Mutations in a minibinder against ribosomal protein bL17

The starting design is an 85-residue minibinder that sets three helices and a loop against its target, large ribosomal subunit protein bL17.

Target sequence: MRHRMQGRQFGRDSRHRQAMFRSMITSFFEHEKIETTTMKAKELKPMIEKMITKARVKNINILRDLLKTIRDKDVAFHLLDEIAPRFSTRPGGYTRIVKTRRRIGDGAEMAILELVESGRSLSDKRKSELAAQKPKKKSSEETKSSDKEVAAKS

Starting design: DDPDEKGELARYMEGMLDDAGEPIEFNDAILRLLNRSYREMNRLYDDLRDGADDGDALDRADDAMDDFLDRFEDELDRFLREQRQ

Co-folded model of the target and the binder:
């Protein structure tokens, strides 16, 4: 095994970097934009654009690839069903980086990475659903009790 | 809820094609896999959020999610290939 697992002593830093990028990518697809350093935005841009290109086909192999990075299933399907179709005829260039200003604390160059075609983001849909409806879905919750507890009570 | 009923993950996967470009048919085996997987994905996602401030807990949750996704991919791929045979 090639220590692509990065030796456990240092694997934490590499794992943190990978987890950071997965979180940033997930957040990007949820909000359709992200503010970060210019360097991170430049690193994210090709990753995000490759994922959009892949997501133009709603195929099980593509879902598997997306879930390795986007750990929120709702976000992964938002990319497949809502974001990628916006770009079905575009050959590339789905995102842009807009430099904003330097961050006061450390002077880092900051930028917004965003989709060139915006729509209703999953973030907007989640906020709208909370404002209009119950805060929770009922998919697995109340049935927890009745039938499965019968065996436990004897 | 009926464990063989089309659940949240299966509804998300409507219109999805398999590797051969064929629509996925949600037979009982696939529905059971997707319903189990939906619950496990939600629990693992909660573990990732709960461990975000504790490096060891985060590492364990991240490893558990990776292991789950690999198993989910393998099982779904096998069921889809069997469905096509």
């Amino acid at each position: 095994m090639r220590h692509r697992m990065q030796g456990r002593q240092f694997g934490r830093d590499s794992r943190h970097r990978q987890a950071m990028f997965r979180s940033m990518i997930t957040s990007f697809f949820e909000h359709e934009k992200i503010e970060t350093t210019t360097m991170k935005a430049k690193e994210l841009k090709p990753m995000i654009e490759k994922m959009i290109t892949k997501a133009r086909v709603k195929n099980i192999n593509i879902l598997r690839d997306l879930l390795k990075t986007i750990r929120d299933k709702d976000v992964a399907f938002h990319l497949l069903d809502e974001i990628a179709p916006r770009f079905s005829t575009r050959p590339g260039g789905y995102t842009r980086i807009v430099k904003t200003r330097r961050r006061i604390g450390d002077g880092a160059e900051m930028a917004i990475l965003e989709l060139v075609e915006s729509g209703r983001s999953l973030s907007d849909k989640r906020k709208s659903e909370l404002a209009a409806q119950k805060p929770k879905k009922k998919s697995s919750e109340e049935t927890k009790s009745s039938d499965k507890e019968v065996a436990a009570k004897s | 809820d009926d464990p063989d009923e089309k659940g949240e993950l299966a509804r998300y996967m409507e219109g999805m094609l398999d590797d051969a470009g064929e629509p996925i048919e949600f037979n009982d085996a696939i529905l059971r896999l997707l319903n189990r997987s939906y619950r496990e994905m939600n629990r693992l996602y909660d573990d990732l959020r709960d461990g975000a401030d504790d490096g060891d807990a985060l590492d364990r949750a991240d490893d558990a999610m990776d292991d789950f996704l690999d198993r989910f991919e393998d099982e779904l791929d096998r069921f889809l290939r069997e469905q096509r045979q």

The binder's first helix covers target Phe77, and the following loop runs along target Lys58 to Ile60. Helix 2 meets target Asp72 and Lys73, while helix 3 offers leucines to target Ile60 and Leu67 and aspartates to several target arginines.

All structures and outcomes here are computed, and none has been confirmed by experiment. Each mutant is compared with the baseline, the best design so far.

Problem. Binder Asp77, in helix 3, forms a salt bridge with target Arg64. What does the mutation Asp77 to Ile do?

Solution. Predicted affinity decreases sharply, and the mutant cannot be placed reliably on the target. The starting design may depend on this charge pair, and Asp77 stays.

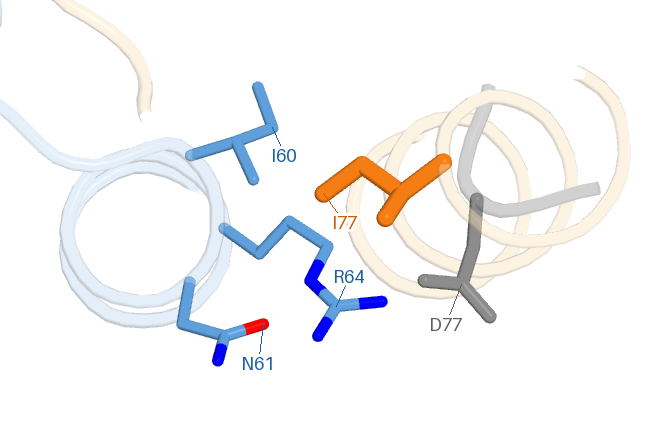
Asp77 to Ile, overlaid on the baseline's pose, with the old side chain gray, the new one orange and target Ile60, Asn61 and Arg64 blue. Here and below, any dashes link polar atoms that lie close in one sampled model; the discussion ignores those that don't recur across predictions.

Problem. In the binder's loop, Leu17 makes backbone-to-backbone hydrogen bonds with target Lys58 and Ile60. How does Leu17 to Tyr fare?

Solution. It is predicted to bind far worse, with no dependable pose. The bulky ring may disturb the backbone pairing.

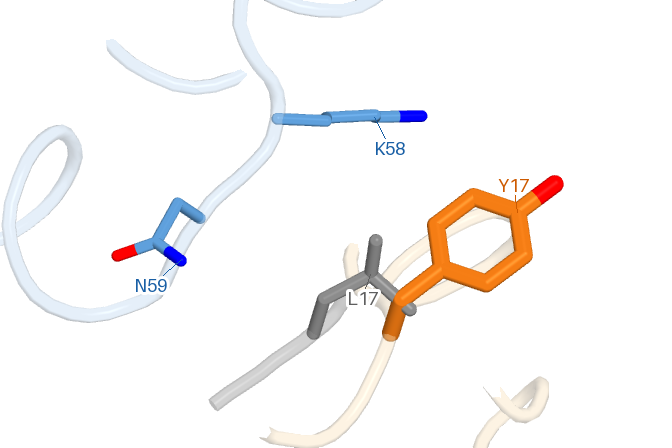
Leu17 to Tyr beside target Lys58 and Asn59.

Problem. Binder Leu69, in helix 3, rests against target Leu67 and Arg71. What follows from Leu69 to Asp?

Solution. The mutant underperforms in silico, and its placement is uncertain. Burying a carboxylate against leucine probably costs more than the nearby arginine can repay.

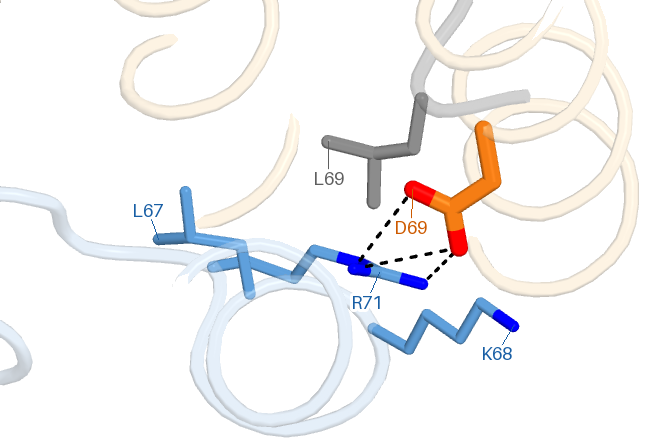
Leu69 to Asp with target Leu67, Lys68 and Arg71.

Problem. Binder Tyr45, in helix 2, lies against target Arg71 and Asp72. What is the effect of Tyr45 to Glu?

Solution. Predicted affinity increases greatly, and this mutant becomes the baseline. Glu45 forms a salt bridge with target Lys73 and a hydrogen bond to its backbone, a double grip that seems to outweigh repulsion from target Asp72 and Asp74. Binder Leu48 also reaches target Arg71, and binder Arg49 pairs with target Asp72.

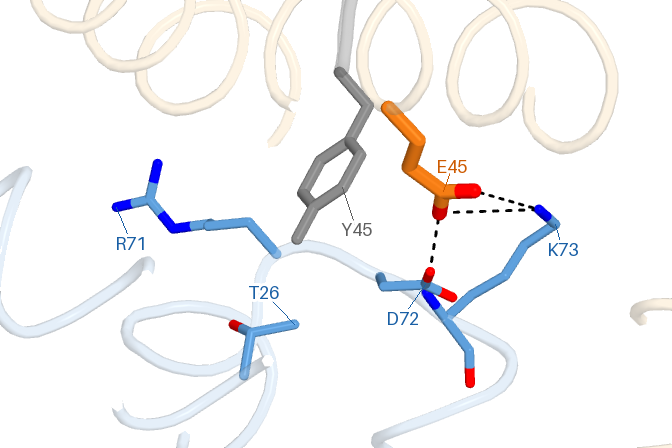
Tyr45 to Glu with target Arg71, Asp72 and Lys73.

Problem. Binder Leu9, in helix 1, touches the ring of target Phe77. How does Leu9 to Ile compare?

Solution. It is inferior by the score. Ile9 has no lasting contact with the target, perhaps because branching nearer the backbone leaves less bulk where the ring sits.

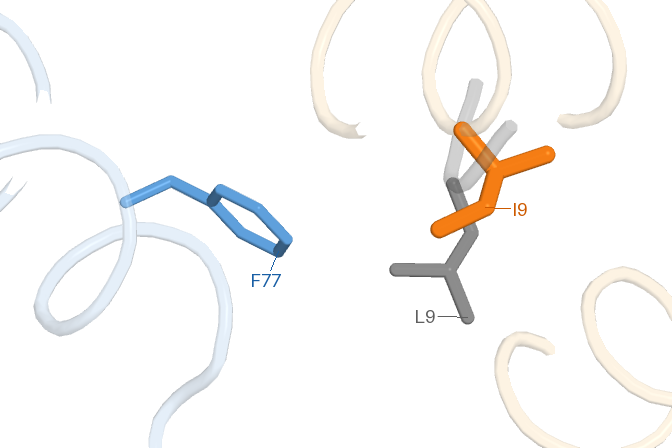
Leu9 to Ile near target Phe77.

Problem. Binder Glu45 holds both the side chain and the backbone of target Lys73, close to two target aspartates. What happens with Glu45 to Gln?

Solution. The mutation is expected to reduce affinity. The neutral amide keeps the backbone hydrogen bond but forfeits the salt bridge, suggesting that the charge is useful despite its acidic neighbours.

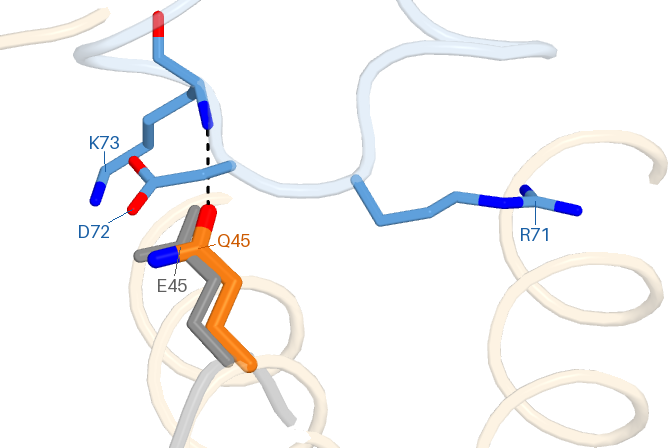
Glu45 to Gln with target Arg71, Asp72 and Lys73.

Problem. In the baseline, binder Met41 of helix 2 leans on target Lys73. What does Met41 to Glu do?

Solution. The mutant underperforms badly in silico and yields no trustworthy pose. Although lysine ends in a charge, its stem is hydrocarbon, so this position may need nonpolar packing more than another acid.

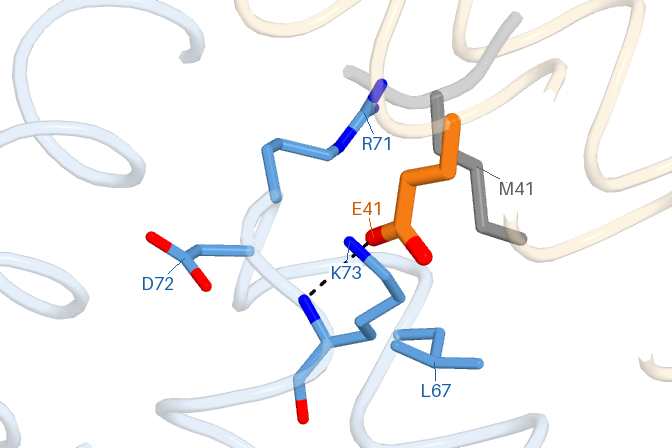
Met41 to Glu among target Leu67, Arg71, Asp72 and Lys73.

Problem. Binder Leu17 now touches target Asn59 and pairs with the backbone of target Ile60. What comes of Leu17 to Gln?

Solution. Predicted affinity is essentially unchanged, and Leu17 stays. Gln17 pairs with the backbones of target Lys58 and Ile60. This main-chain contact apparently tolerates a flexible polar side chain more readily than tyrosine's ring.

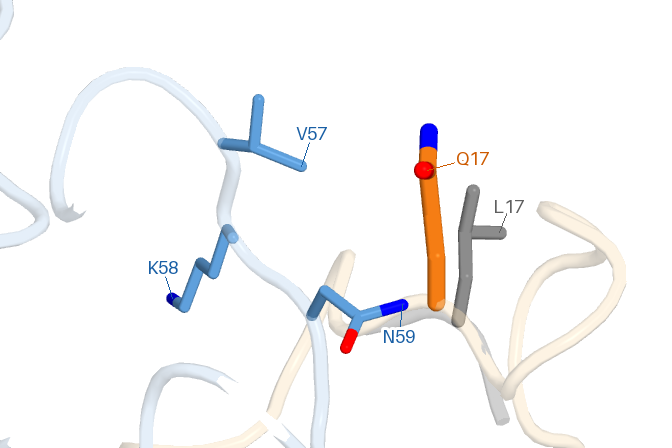
Leu17 to Gln beside target Val57, Lys58 and Asn59.

Problem. Binder Leu9 still sits against target Phe77. How does Leu9 to His fare?

Solution. It is predicted to bind much worse. His9 fails to settle against the target. Together with the isoleucine result, this suggests that both leucine's shape and its nonpolar character matter.

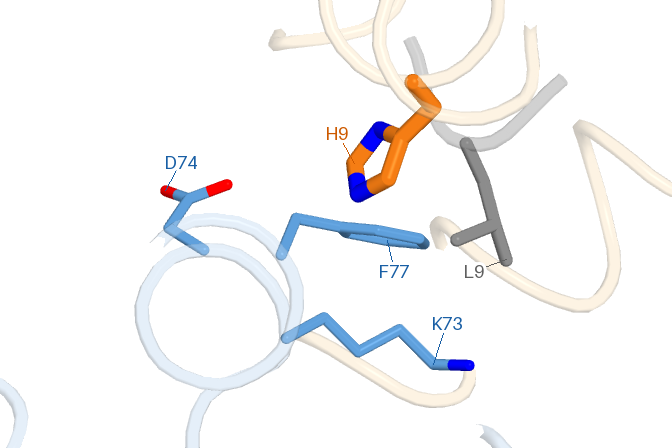
Leu9 to His near target Lys73, Asp74 and Phe77.

Problem. Binder Glu45 extends past target Asp72 to grip target Lys73. What is the effect of Glu45 to Asp?

Solution. Predicted affinity decreases steeply. One carbon shorter, Asp45 loses both bonds to Lys73 yet remains near the like charge of Asp72, so reach is the likely problem. Binder Tyr12 and Met16 also lose contacts along target Lys58 to Ile60.

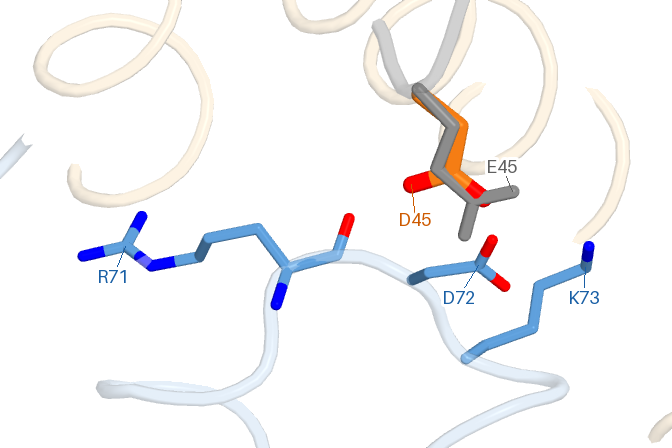
Glu45 to Asp with target Arg71, Asp72 and Lys73.

Problem. Binder Asp77 still pairs with target Arg64. What does Asp77 to Ile do in a baseline carrying Glu45?

Solution. The mutant outperforms in silico and becomes the baseline. Ile77 makes no consistent target contact, so its own interactions do not explain the gain. Elsewhere some contacts go and others appear, including hydrogen bonds from binder Glu14 to target Lys58 and from binder Asp59 to target Arg15. Glu45 may anchor the complex enough to make the old salt bridge dispensable.

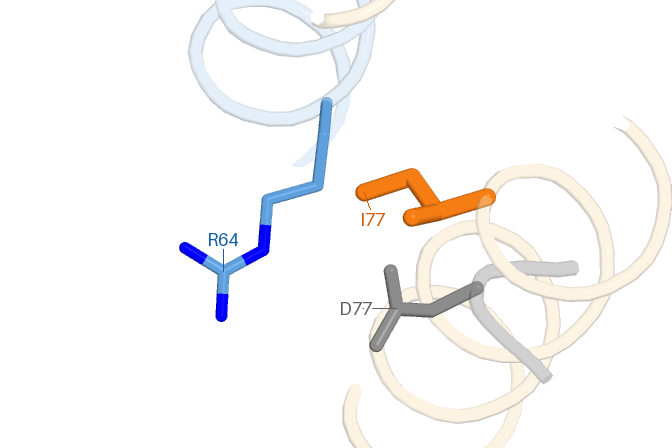
Asp77 to Ile near target Arg64.

Problem. Binder Glu73, in helix 3, lies along target Arg64 and forms a salt bridge with it. How does Glu73 to Phe compare?

Solution. The mutation is expected to enhance affinity and is carried forward. The ring contacts target Leu63, Arg64 and Leu67, while binder Asp74 takes up a salt bridge with Arg64. The design probably benefits from covering nonpolar surface while keeping that arginine paired.

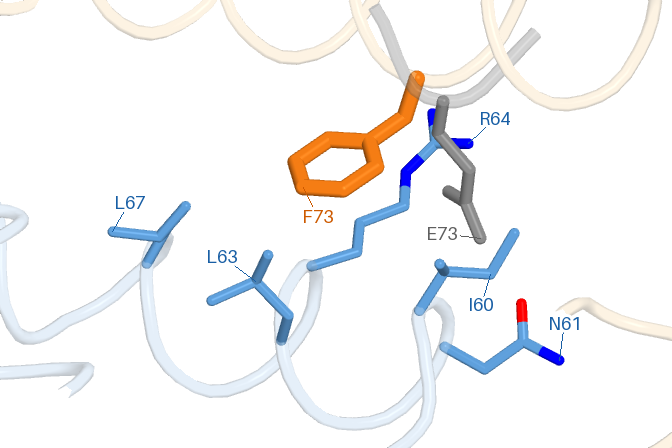
Glu73 to Phe with target Leu63, Arg64 and Leu67.

Problem. Binder Tyr38, in helix 2, rests on target Lys73. What follows from Tyr38 to Arg?

Solution. The two designs are about level by the score, so Tyr38 stays. Arg38 only grazes the lysine, which suggests that the ring's contact contributes little.

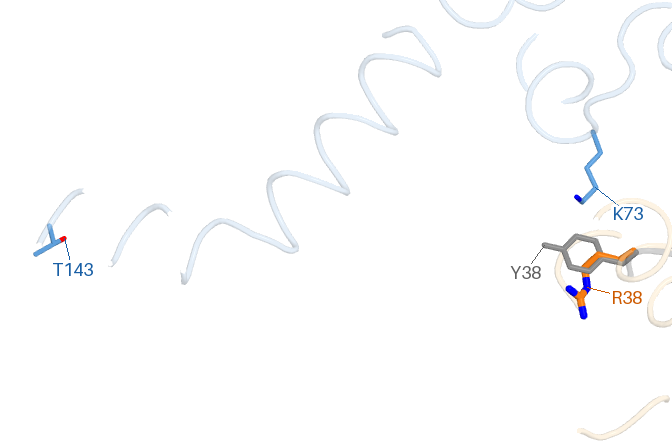
Tyr38 to Arg near target Lys73 and Thr143.

Problem. Binder Gly51, in helix 2, has no regular contact with the target. What does Gly51 to Ala do?

Solution. Predicted affinity holds about steady, and the baseline stands. Alanine generally suits helices better than glycine, but it adds no target contact here.

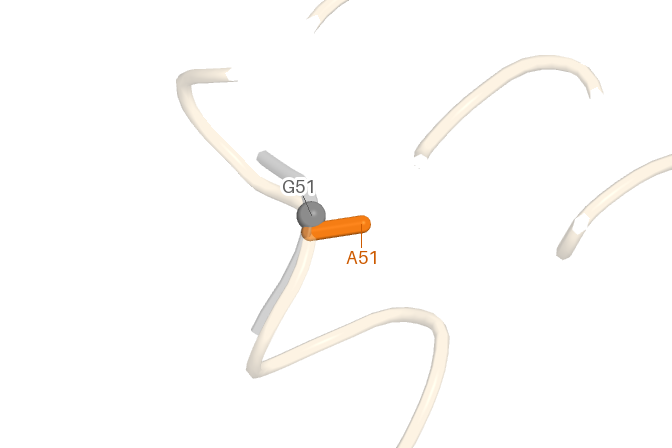
Gly51 to Ala, with no target residue near enough to draw.

Problem. Binder Gln83, at the end of helix 3, has no stable partner on the target. How does Gln83 to Arg fare?

Solution. It performs much like the baseline in silico and is not kept. Arginine finds no partner either, presumably being too far from the interface.

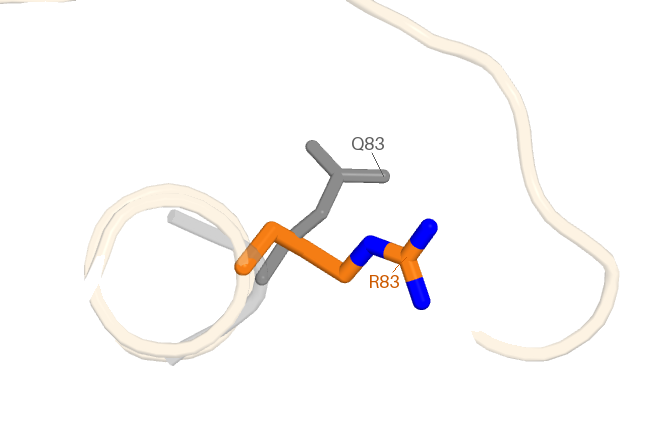
Gln83 to Arg, with no target residue within drawing range.

Problem. Binder Asp63, in helix 3, forms a salt bridge with target Arg15. What happens with Asp63 to Gly?

Solution. The mutant is predicted to bind about equally well, and Asp63 stays. The bridge disappears, as does the hydrogen bond from binder Asp59 to that arginine, so both appear expendable.

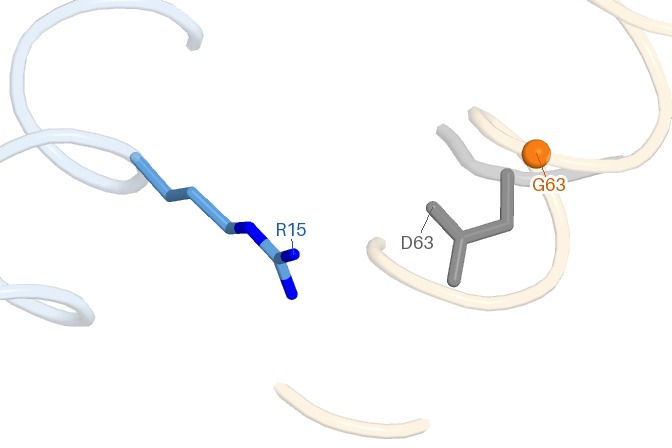
Asp63 to Gly beside target Arg15.

Problem. Binder Glu45 retains its two bonds to target Lys73. What does Glu45 to Asp do now that the binder carries Phe73 and Ile77?

Solution. The mutant is inferior by the score. Asp45 manages the salt bridge this time but lacks the backbone hydrogen bond and the packing against target Asp72. Glutamate's length seems necessary to make all three together.

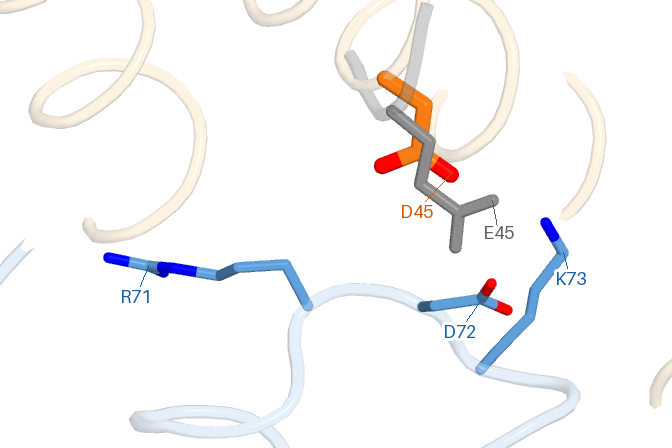
Glu45 to Asp beside target Arg71, Asp72 and Lys73.

The best design overall combines Tyr45 to Glu, Asp77 to Ile and Glu73 to Phe. It is predicted to bind far better than the start, with a confidently modelled interface in which binder Ile77 now touches target Ile60.

Final design: DDPDEKGELARYMEGMLDDAGEPIEFNDAILRLLNRSYREMNRLEDDLRDGADDGDALDRADDAMDDFLDRFFDELIRFLREQRQ

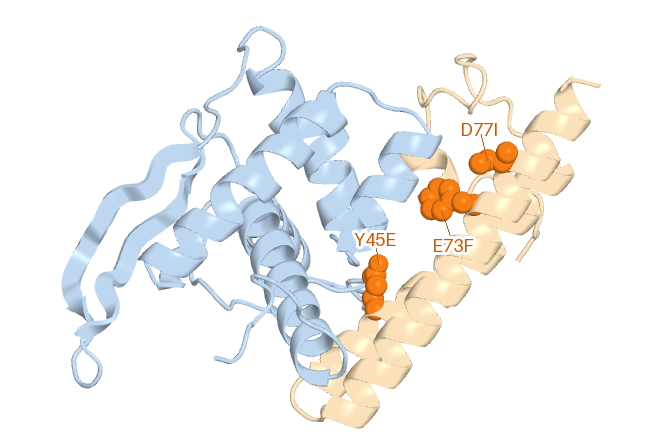
The final complex, with the target pale blue, the binder pale orange and the side chains that differ from the start as orange spheres.

Against this target, the predictions favor glutamate at binder position 45, with the charge and reach to hold target Lys73 by both side chain and backbone. They also favor nonpolar side chains of suitable shape: binder Leu9 on target Phe77, binder Met41 along target Lys73, binder Leu69 on target Leu67 and binder Phe73 across target Leu63 and Leu67. Binder position 17 pairs through its backbone and accepts leucine or glutamine. Aspartates on helix 3 complement the target's arginines, though the one at 63 can be spared, and isoleucine at 77 is favored only in the background containing Glu45.

The predictions argue against acids at binder positions 41 and 69, isoleucine or histidine at 9, tyrosine at 17, and a shorter or uncharged side chain at 45.